User: An arginine at the end of a proline-rich stretch stands out in this site, on a cupin domain-containing protein from Microbacteriaceae. I have a nanobody designed against it.

Target: MTELNSHLLDIATAELAPSPAPARIVSGDPTCKEKVIVDTGSLEIGVWEVTPGVFDSVKHDIGEVVQFVSGAGRIEHPDGTVSPIAAGVVVEFLPGWTGTWYIEETTRKLYTIYKTAPAQA

Starting nanobody: QVQLVESGGGLVQAGGSLRLSCVVSGSISSNNTLGWYRQAPGKQRELVAAINDQGKTNYVDSVKGRFTISKDNAKKTVYLQMNSLKPEDTADYFCNLYIDSLRSDEVWGQGTQVTVSS

Folding the sequences together gives this model.
Amino acid sequence: MTELNSHLLDIATAELAPSPAPARIVSGDPTCKEKVIVDTGSLEIGVWEVTPGVFDSVKHDIGEVVQFVSGAGRIEHPDGTVSPIAAGVVVEFLPGWTGTWYIEETTRKLYTIYKTAPAQA
Amino acid sequence: QVQLVESGGGLVQAGGSLRLSCVVSGSISSNNTLGWYRQAPGKQRELVAAINDQGKTNYVDSVKGRFTISKDNAKKTVYLQMNSLKPEDTADYFCNLYIDSLRSDEVWGQGTQVTVSS
């Protein structure tokens, strides 16, 4: 069990560590940083930041809820609808989601990633 | 299940070179990223280099120009060529497989120690 002892983390200014670039980049050279706050094995909460670029994203067996802290751009969903990227915007990605992120300004998010229970027959 | 096994660590003098290898066993999903991390005593584990599903690489600033990540898909092996080694590169080096998932779901190798003497 990973333990986080910080209760006073300022997500807007928290220092983040380098993390791998997006797995599938469409254009640009986006780079990523992150810091994990909570990790229980089935739930992860953290802060993530990406520089401008366009990349594809896939949620396999996990879901994600994001609140954007700062940034600009958009997210294109599989049904063709678009969510804006801006401070205060909340987006949910259900398990199985695929789509494309268009990052226009360095974007920081507070994310919650969760694992669903295995499907039952 | 997927397993990662590192090799190639050891003791080397400053200015020298080492090549780390990481063999991946089992089935790997698409949209994966393979990477190398390191952890020195008393420090947090840090990214060193990563290679994404398209073969695009990224490096932390402290190793740019000295380290090269590459992979051989036929051998299911990822490499880290480390040149111009410095004492501050001394650490345990870990191979990692990442697919936009929980940190607990990432796959890590056991690590291989690199010691750079002055």
């Amino acid at each position: 069990m990973t333990e986080l002892n910080s209760h006073l983390l300022d997500i807007a200014t928290a220092e983040l560590a380098p993390s791998p670039a997006p797995a599938r980049i469409v254009s640009g050279d986006p780079t990523c940083k992150e810091k994990v706050i909570v990790d229980t094995g089935s739930l992860e909460i953290g802060v993530w930041e990406v520089t401008p670029g366009v990349f594809d994203s896939v949620k396999h067996d996990i879901g994600e809820v994001v609140q954007f802290v700062s940034g600009a751009g958009r997210i294109e969903h599989p049904d063709g609808t678009v969510s804006p990227i801006a401070a205060g915007v909340v987006v949910e990605f259900l398990p199985g989601w695929t789509g494309t992120w268009y990052i226009e300004e360095t974007t920081r998010k507070l994310y919650t990633i969760y694992k669903t229970a295995p499907a039952q027959a | 299940q997927v397993q990662l096994v590192e090799s190639g660590g050891g003791l080397v003098q400053a200015g020298g070179s080492l090549r780390l290898s990481c063999v991946v066993s089992g089935s790997i999903s698409s949209n994966n990223t393979l990477g190398w991390y390191r952890q020195a005593p008393g420090k947090q584990r840090e990214l060193v280099a990563a290679i994404n599903d398209q073969g695009k690489t990224n490096y932390v600033d402290s190793v740019k120009g000295r380290f090269t990540i590459s992979k051989d898909n036929a051998k299911k092996t990822v490499y880290l060529q480390m040149n111009s080694l410095k004492p501050e590169d001394t650490a345990d080096y870990f191979c990692n497989l990442y697919i936009d998932s929980l940190r607990s779901d990432e796959v890590w190798g056991q690590g291989t120690q690199v010691t750079v003497s002055s």

How does it sit?

Expert: Structures and outcomes here are all model predictions, with nothing measured in an assay. Numbering is sequential along each chain, not an antibody scheme. That arginine is the target's R24, and the binder's CDR2 runs alongside it. The framework covers target P18 to P20, while CDR3 reaches a mixed patch around target E34, E44, K59 and I113. Each step is compared with the current lead, initially this design.

User: What does N58→D/S104→D do?

Expert: The predicted effect is neutral, so the lead stays. In CDR2, D58 turns a glancing contact into a hydrogen bond with the target's A21 backbone. In CDR3, D104 leaves target G41 for the backbone of H60 and D61, with no evident net benefit.

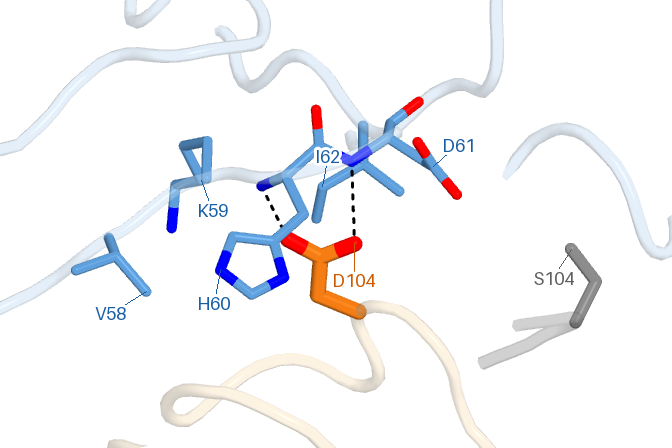
S104→D near target H60, D61 and I62, with the old binder overlaid on the new pose, the old side chain gray, the new orange and the target blue. Here and below, any dashes link polar atoms that lie close in one sampled model; the discussion ignores those that don't recur across predictions.

User: And Q54→E/I99→V?

Expert: It ranks lower. In CDR2, E54 keeps the hydrogen bond to the target's I25 backbone but no longer rests against that residue. In CDR3, the shorter V99 loses touch with target H60. Either loss could matter.

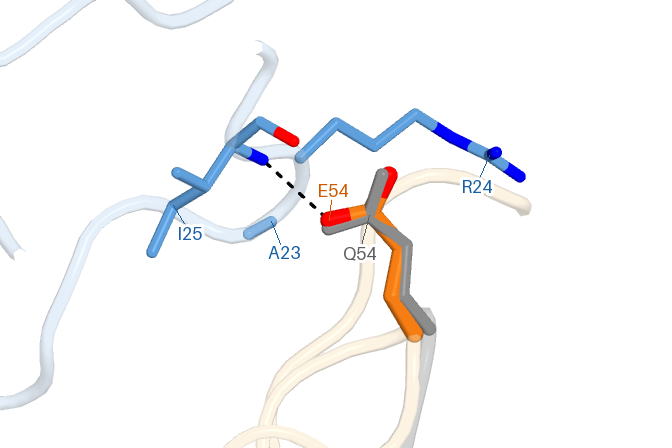
Q54→E beside target A23, R24 and I25.

User: What about Q54→Y/R103→K?

Expert: The modelled interaction gets much weaker. Y54 lies against target R24 and I25 without glutamine's bond to the backbone. In CDR3, K103 forms salt bridges with target E34 and E44 but loses arginine's contact with V36 and its backbone bond to E44. Keeping the positive charge does not protect this pair.

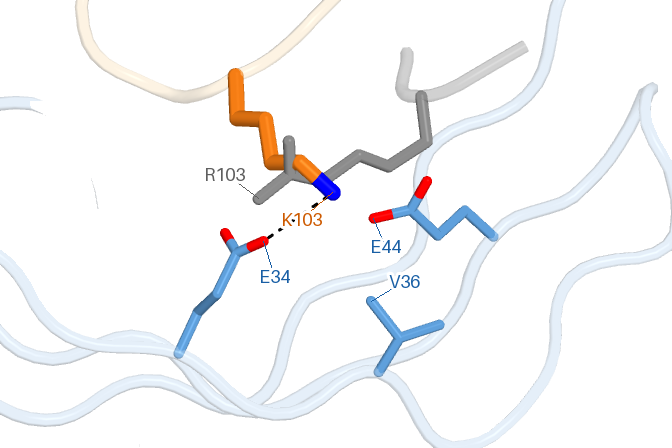
R103→K near target E34, V36 and E44, with the old binder overlaid.

User: How does Q54→D/K56→N fare?

Expert: It underperforms badly in silico. Both CDR2 side chains shorten and only graze the target. The bonds to the target's I25 and G28 backbone disappear, as does K56's salt bridge with target D29, suggesting that this edge needs reach.

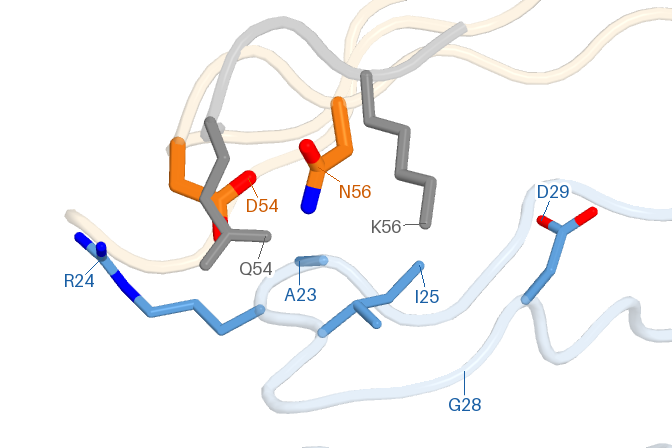
Q54→D/K56→N facing target R24, I25, G28 and D29.

User: And D53→S/R103→L?

Expert: The predicted effect is negative. In CDR2, S53 keeps the main-chain bond to target A23 but cannot form aspartate's salt bridge with R24. L103 abandons target E34 for the hydrophobic I62 and I113. Those new contacts apparently fail to repay the lost charge pairs.

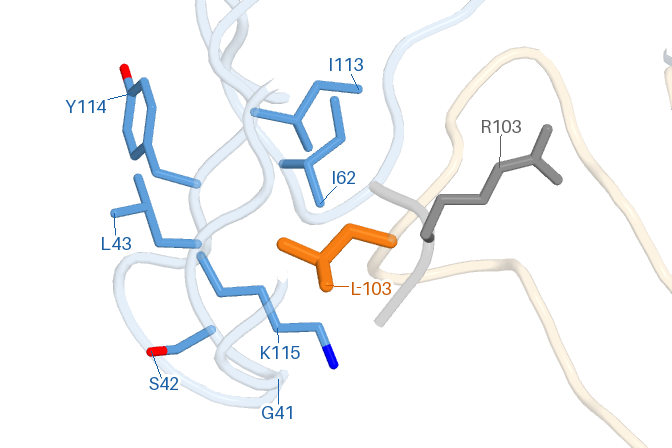
R103→L near target I62 and I113, with the old binder overlaid.

User: What happens with N32→V/R103→H?

Expert: The ranking is essentially unchanged, and the lead holds. CDR1 position 32 only brushes target A23 either way. H103 hydrogen-bonds to target E34 and rests against E44, so a salt bridge from this position seems dispensable in at least one setting.

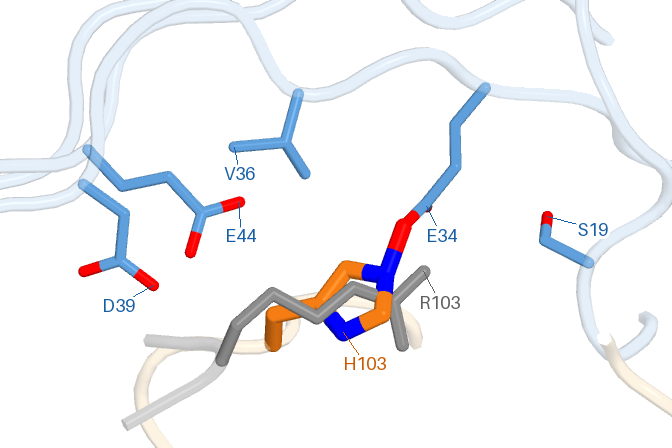
R103→H among target E34, V36 and E44.

User: How about Q54→E/R103→A?

Expert: The modelled interaction gets weaker. E54 preserves glutamine's contacts this time, while A103 retains only the backbone bond to target E44. Losing the side chain that reaches target E34 and V36 is a plausible cause, though E54 also appears in an earlier setback.

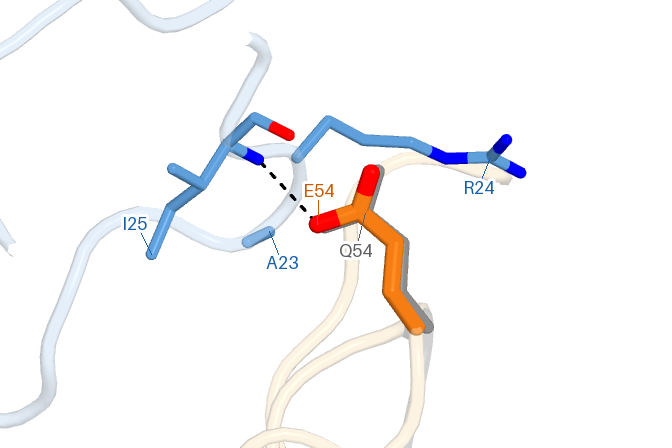
Q54→E against target R24 and I25.

User: And A50→W/D53→Q?

Expert: It ranks far lower, and the model cannot place the binder reliably. In the lead, CDR2's small A50 sits against target P20, where tryptophan may not fit. Glutamine also removes the charge facing target R24. Without a trustworthy pose, both explanations are guesses.

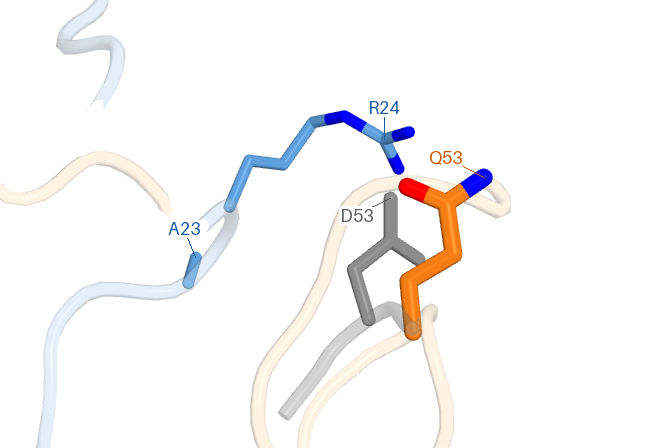
D53→Q near target A23 and R24, with the variant overlaid on the earlier pose.

User: What does N31→R/S104→Y give?

Expert: This pair underperforms in silico. In CDR1, R31 keeps target V58 but loses R24, perhaps through repulsion between like charges. Y104 gives up serine's bond to target G41 and finds no lasting partner, while binder L102 slips off target I113.

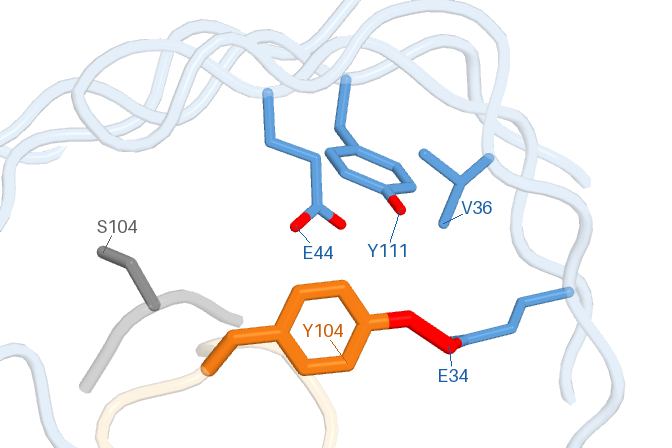
S104→Y with target E34, V36, E44 and Y111, and the old binder overlaid.

User: And L102→Q/S104→L?

Expert: The modelled interaction gets stronger, and this becomes the current lead. L104 takes over the target patch that L102 occupied, around S42, E44, I113 and K115, and also covers G41, L43 and Y114. Q102 moves to target I62. Leucine may fit this patch better from its new position, although the substitutions are not separated.

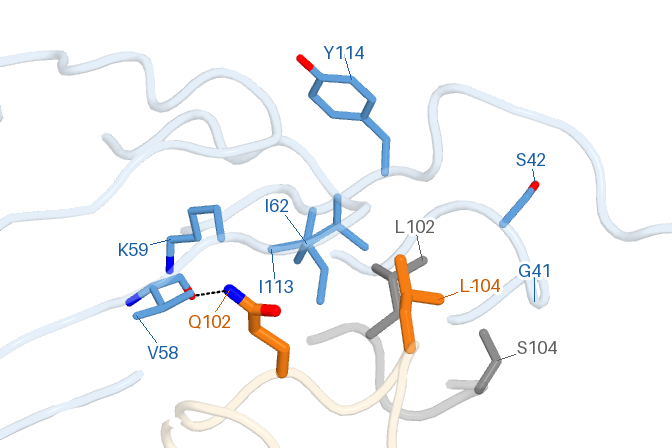
L102→Q/S104→L near target G41, S42, I62, I113 and Y114, with the old binder overlaid.

User: From that lead, what about N32→F/Y98→I?

Expert: It ranks about level, and neither substitution is kept. F32 skims target A23 just as asparagine does. In CDR3, I98 replaces tyrosine against target P20, so that contact does not appear to need an aromatic ring.

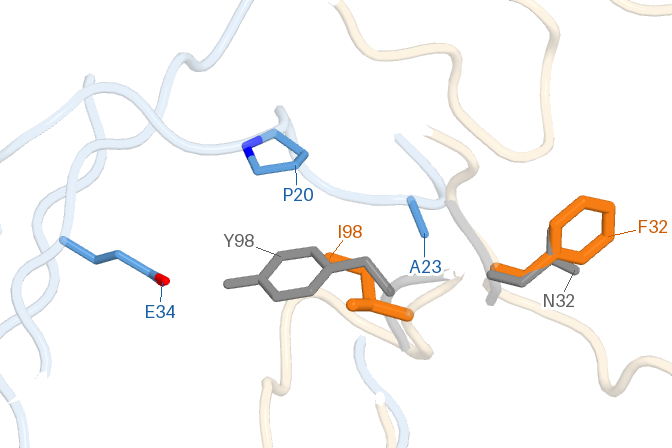
N32→F/Y98→I near target P20, A23 and E34.

User: How does Q54→D/R103→Q do?

Expert: The predicted effect is strongly negative. D54 still bonds to the target's I25 backbone but no longer lies against that residue. Q103 loses target E34 and E44, making only faint contact with I113. The CDR2 and CDR3 grips both appear to loosen.

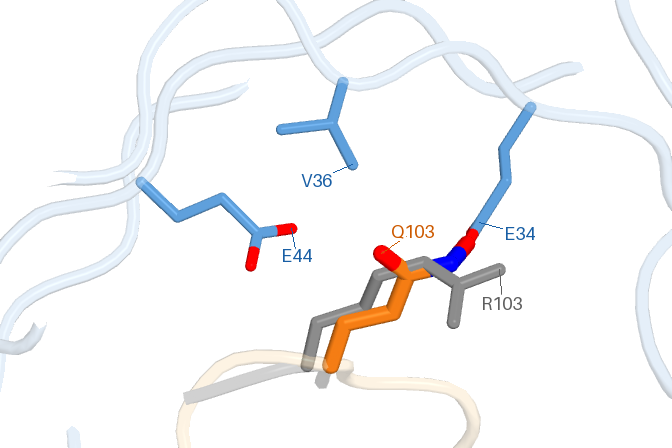
R103→Q with target E34, V36 and E44.

User: And D100→V/R103→N?

Expert: It ranks much lower. In the lead, CDR3's D100 hydrogen-bonds to target S57 and the V58 backbone and pairs with K59, none of which valine maintains. N103 bonds to target E34 but lacks arginine's charge and its contact with E44. The two losses may compound.

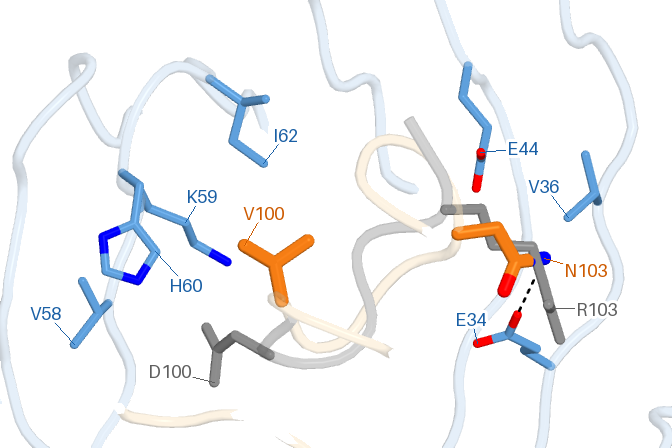
D100→V/R103→N with target E34, E44, V58 and K59.

User: What about D100→N/Q102→Y?

Expert: The modelled interaction weakens. N100 keeps the bond to the target's V58 backbone but loses the S57 bond and K59 salt bridge. Y102 adds a hydrogen bond to target K59 and contact with I113. The decline despite these additions suggests that aspartate matters, though tyrosine could carry its own cost.

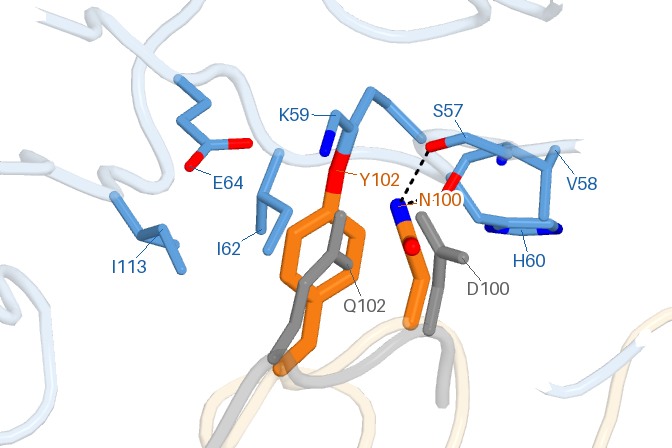
D100→N/Q102→Y near target S57, V58, K59 and I113.

User: And S29→A/Q102→V?

Expert: There is no clear predicted change, so the lead remains. In CDR1, A29 settles against target H60, while V102 touches target I113 as well as I62. With binder L104 in place, position 102 seems not to require glutamine.

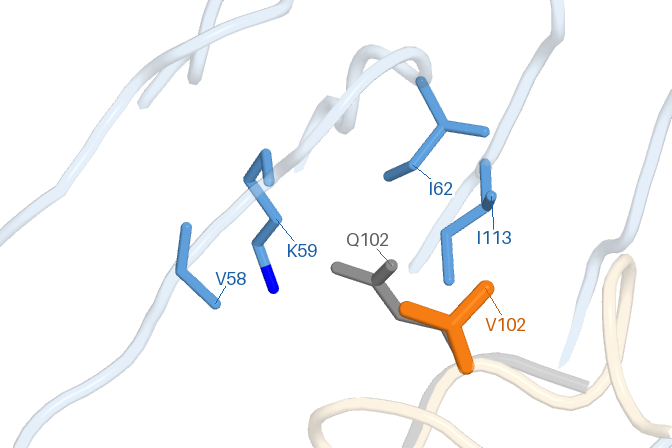
Q102→V beside target I62 and I113.

User: What comes of D53→I/L104→E?

Expert: It underperforms in silico. I53 loses both the main-chain bond to target A23 and the R24 salt bridge. E104 leaves leucine's patch and bonds to the backbone of target H60 and D61, close to D61's like charge. Each substitution gives up a well-matched contact, so either could be responsible.

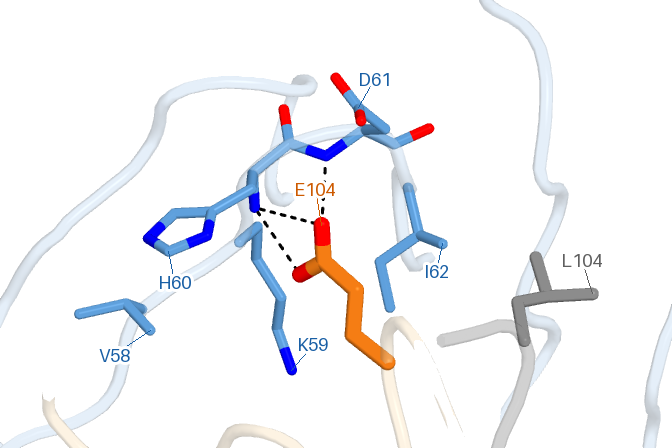
L104→E near target H60, D61 and I62, with the old binder overlaid.

User: How does N31→F/Y98→R fare?

Expert: It outperforms the current lead in silico and replaces it. F31 keeps target R24 and V58 while spreading its ring over A23, D56 and S57. R98 stays against target P20 and adds a salt bridge with E34. Broader coverage and the new charge pair could each contribute.

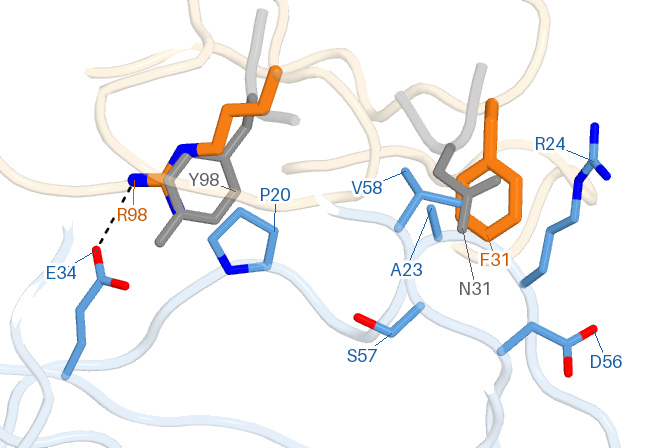
N31→F/Y98→R with target P20, R24, E34, D56 and V58.

User: And F31→N/D53→E?

Expert: The predicted effect is neutral, leaving the lead in place. N31 retreats to target R24 and V58, while E53 preserves the A23 backbone bond and R24 salt bridge. This hints that binder R98 matters more than F31, unless glutamate offsets the missing ring.

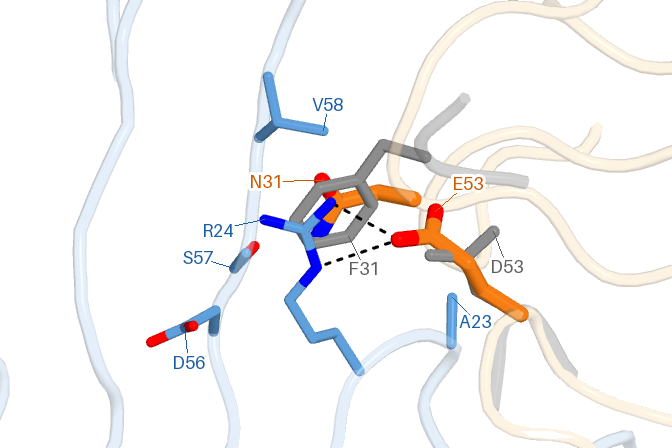
F31→N/D53→E near target A23, R24 and V58.

User: Which design comes out best, and what does this target want?

Expert: The best carries N31→F/Y98→R/L102→Q/S104→L. It ranks higher than the start, with a confidently modelled interface.

Final nanobody: QVQLVESGGGLVQAGGSLRLSCVVSGSISSFNTLGWYRQAPGKQRELVAAINDQGKTNYVDSVKGRFTISKDNAKKTVYLQMNSLKPEDTADYFCNLRIDSQRLDEVWGQGTQVTVSS

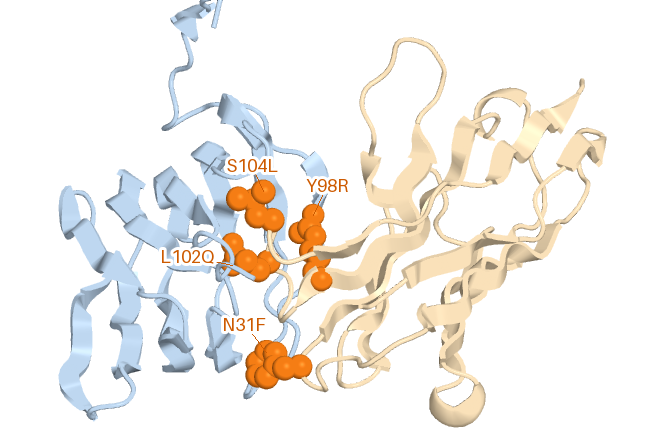
The final complex, target pale blue and binder pale orange, with side chains that differ from the start as orange spheres.

Because substitutions come in pairs, individual preferences remain inferences. Along the target's proline-rich stretch, the predictions favor a small binder residue at 50, an acid at 53 facing target R24, glutamine at 54 against target I25, and lysine at 56 reaching target D29. Phenylalanine fits binder position 31, though asparagine may serve too.

In CDR3, they favor arginine at 98 and 103 facing target E34, with histidine tolerated at 103. They also favor aspartate at 100 beside target S57 to K59, and leucine at 104 against target L43, E44, I113 and K115. Binder positions 32 and 102 look more forgiving.

The predictions argue against bulk at binder position 50, shorter side chains at 54 and 56, removing the acid at 53 or 100, and casually replacing R103, even with lysine. They also disfavor trading L104's broad contact for an acid that lands beside target D61.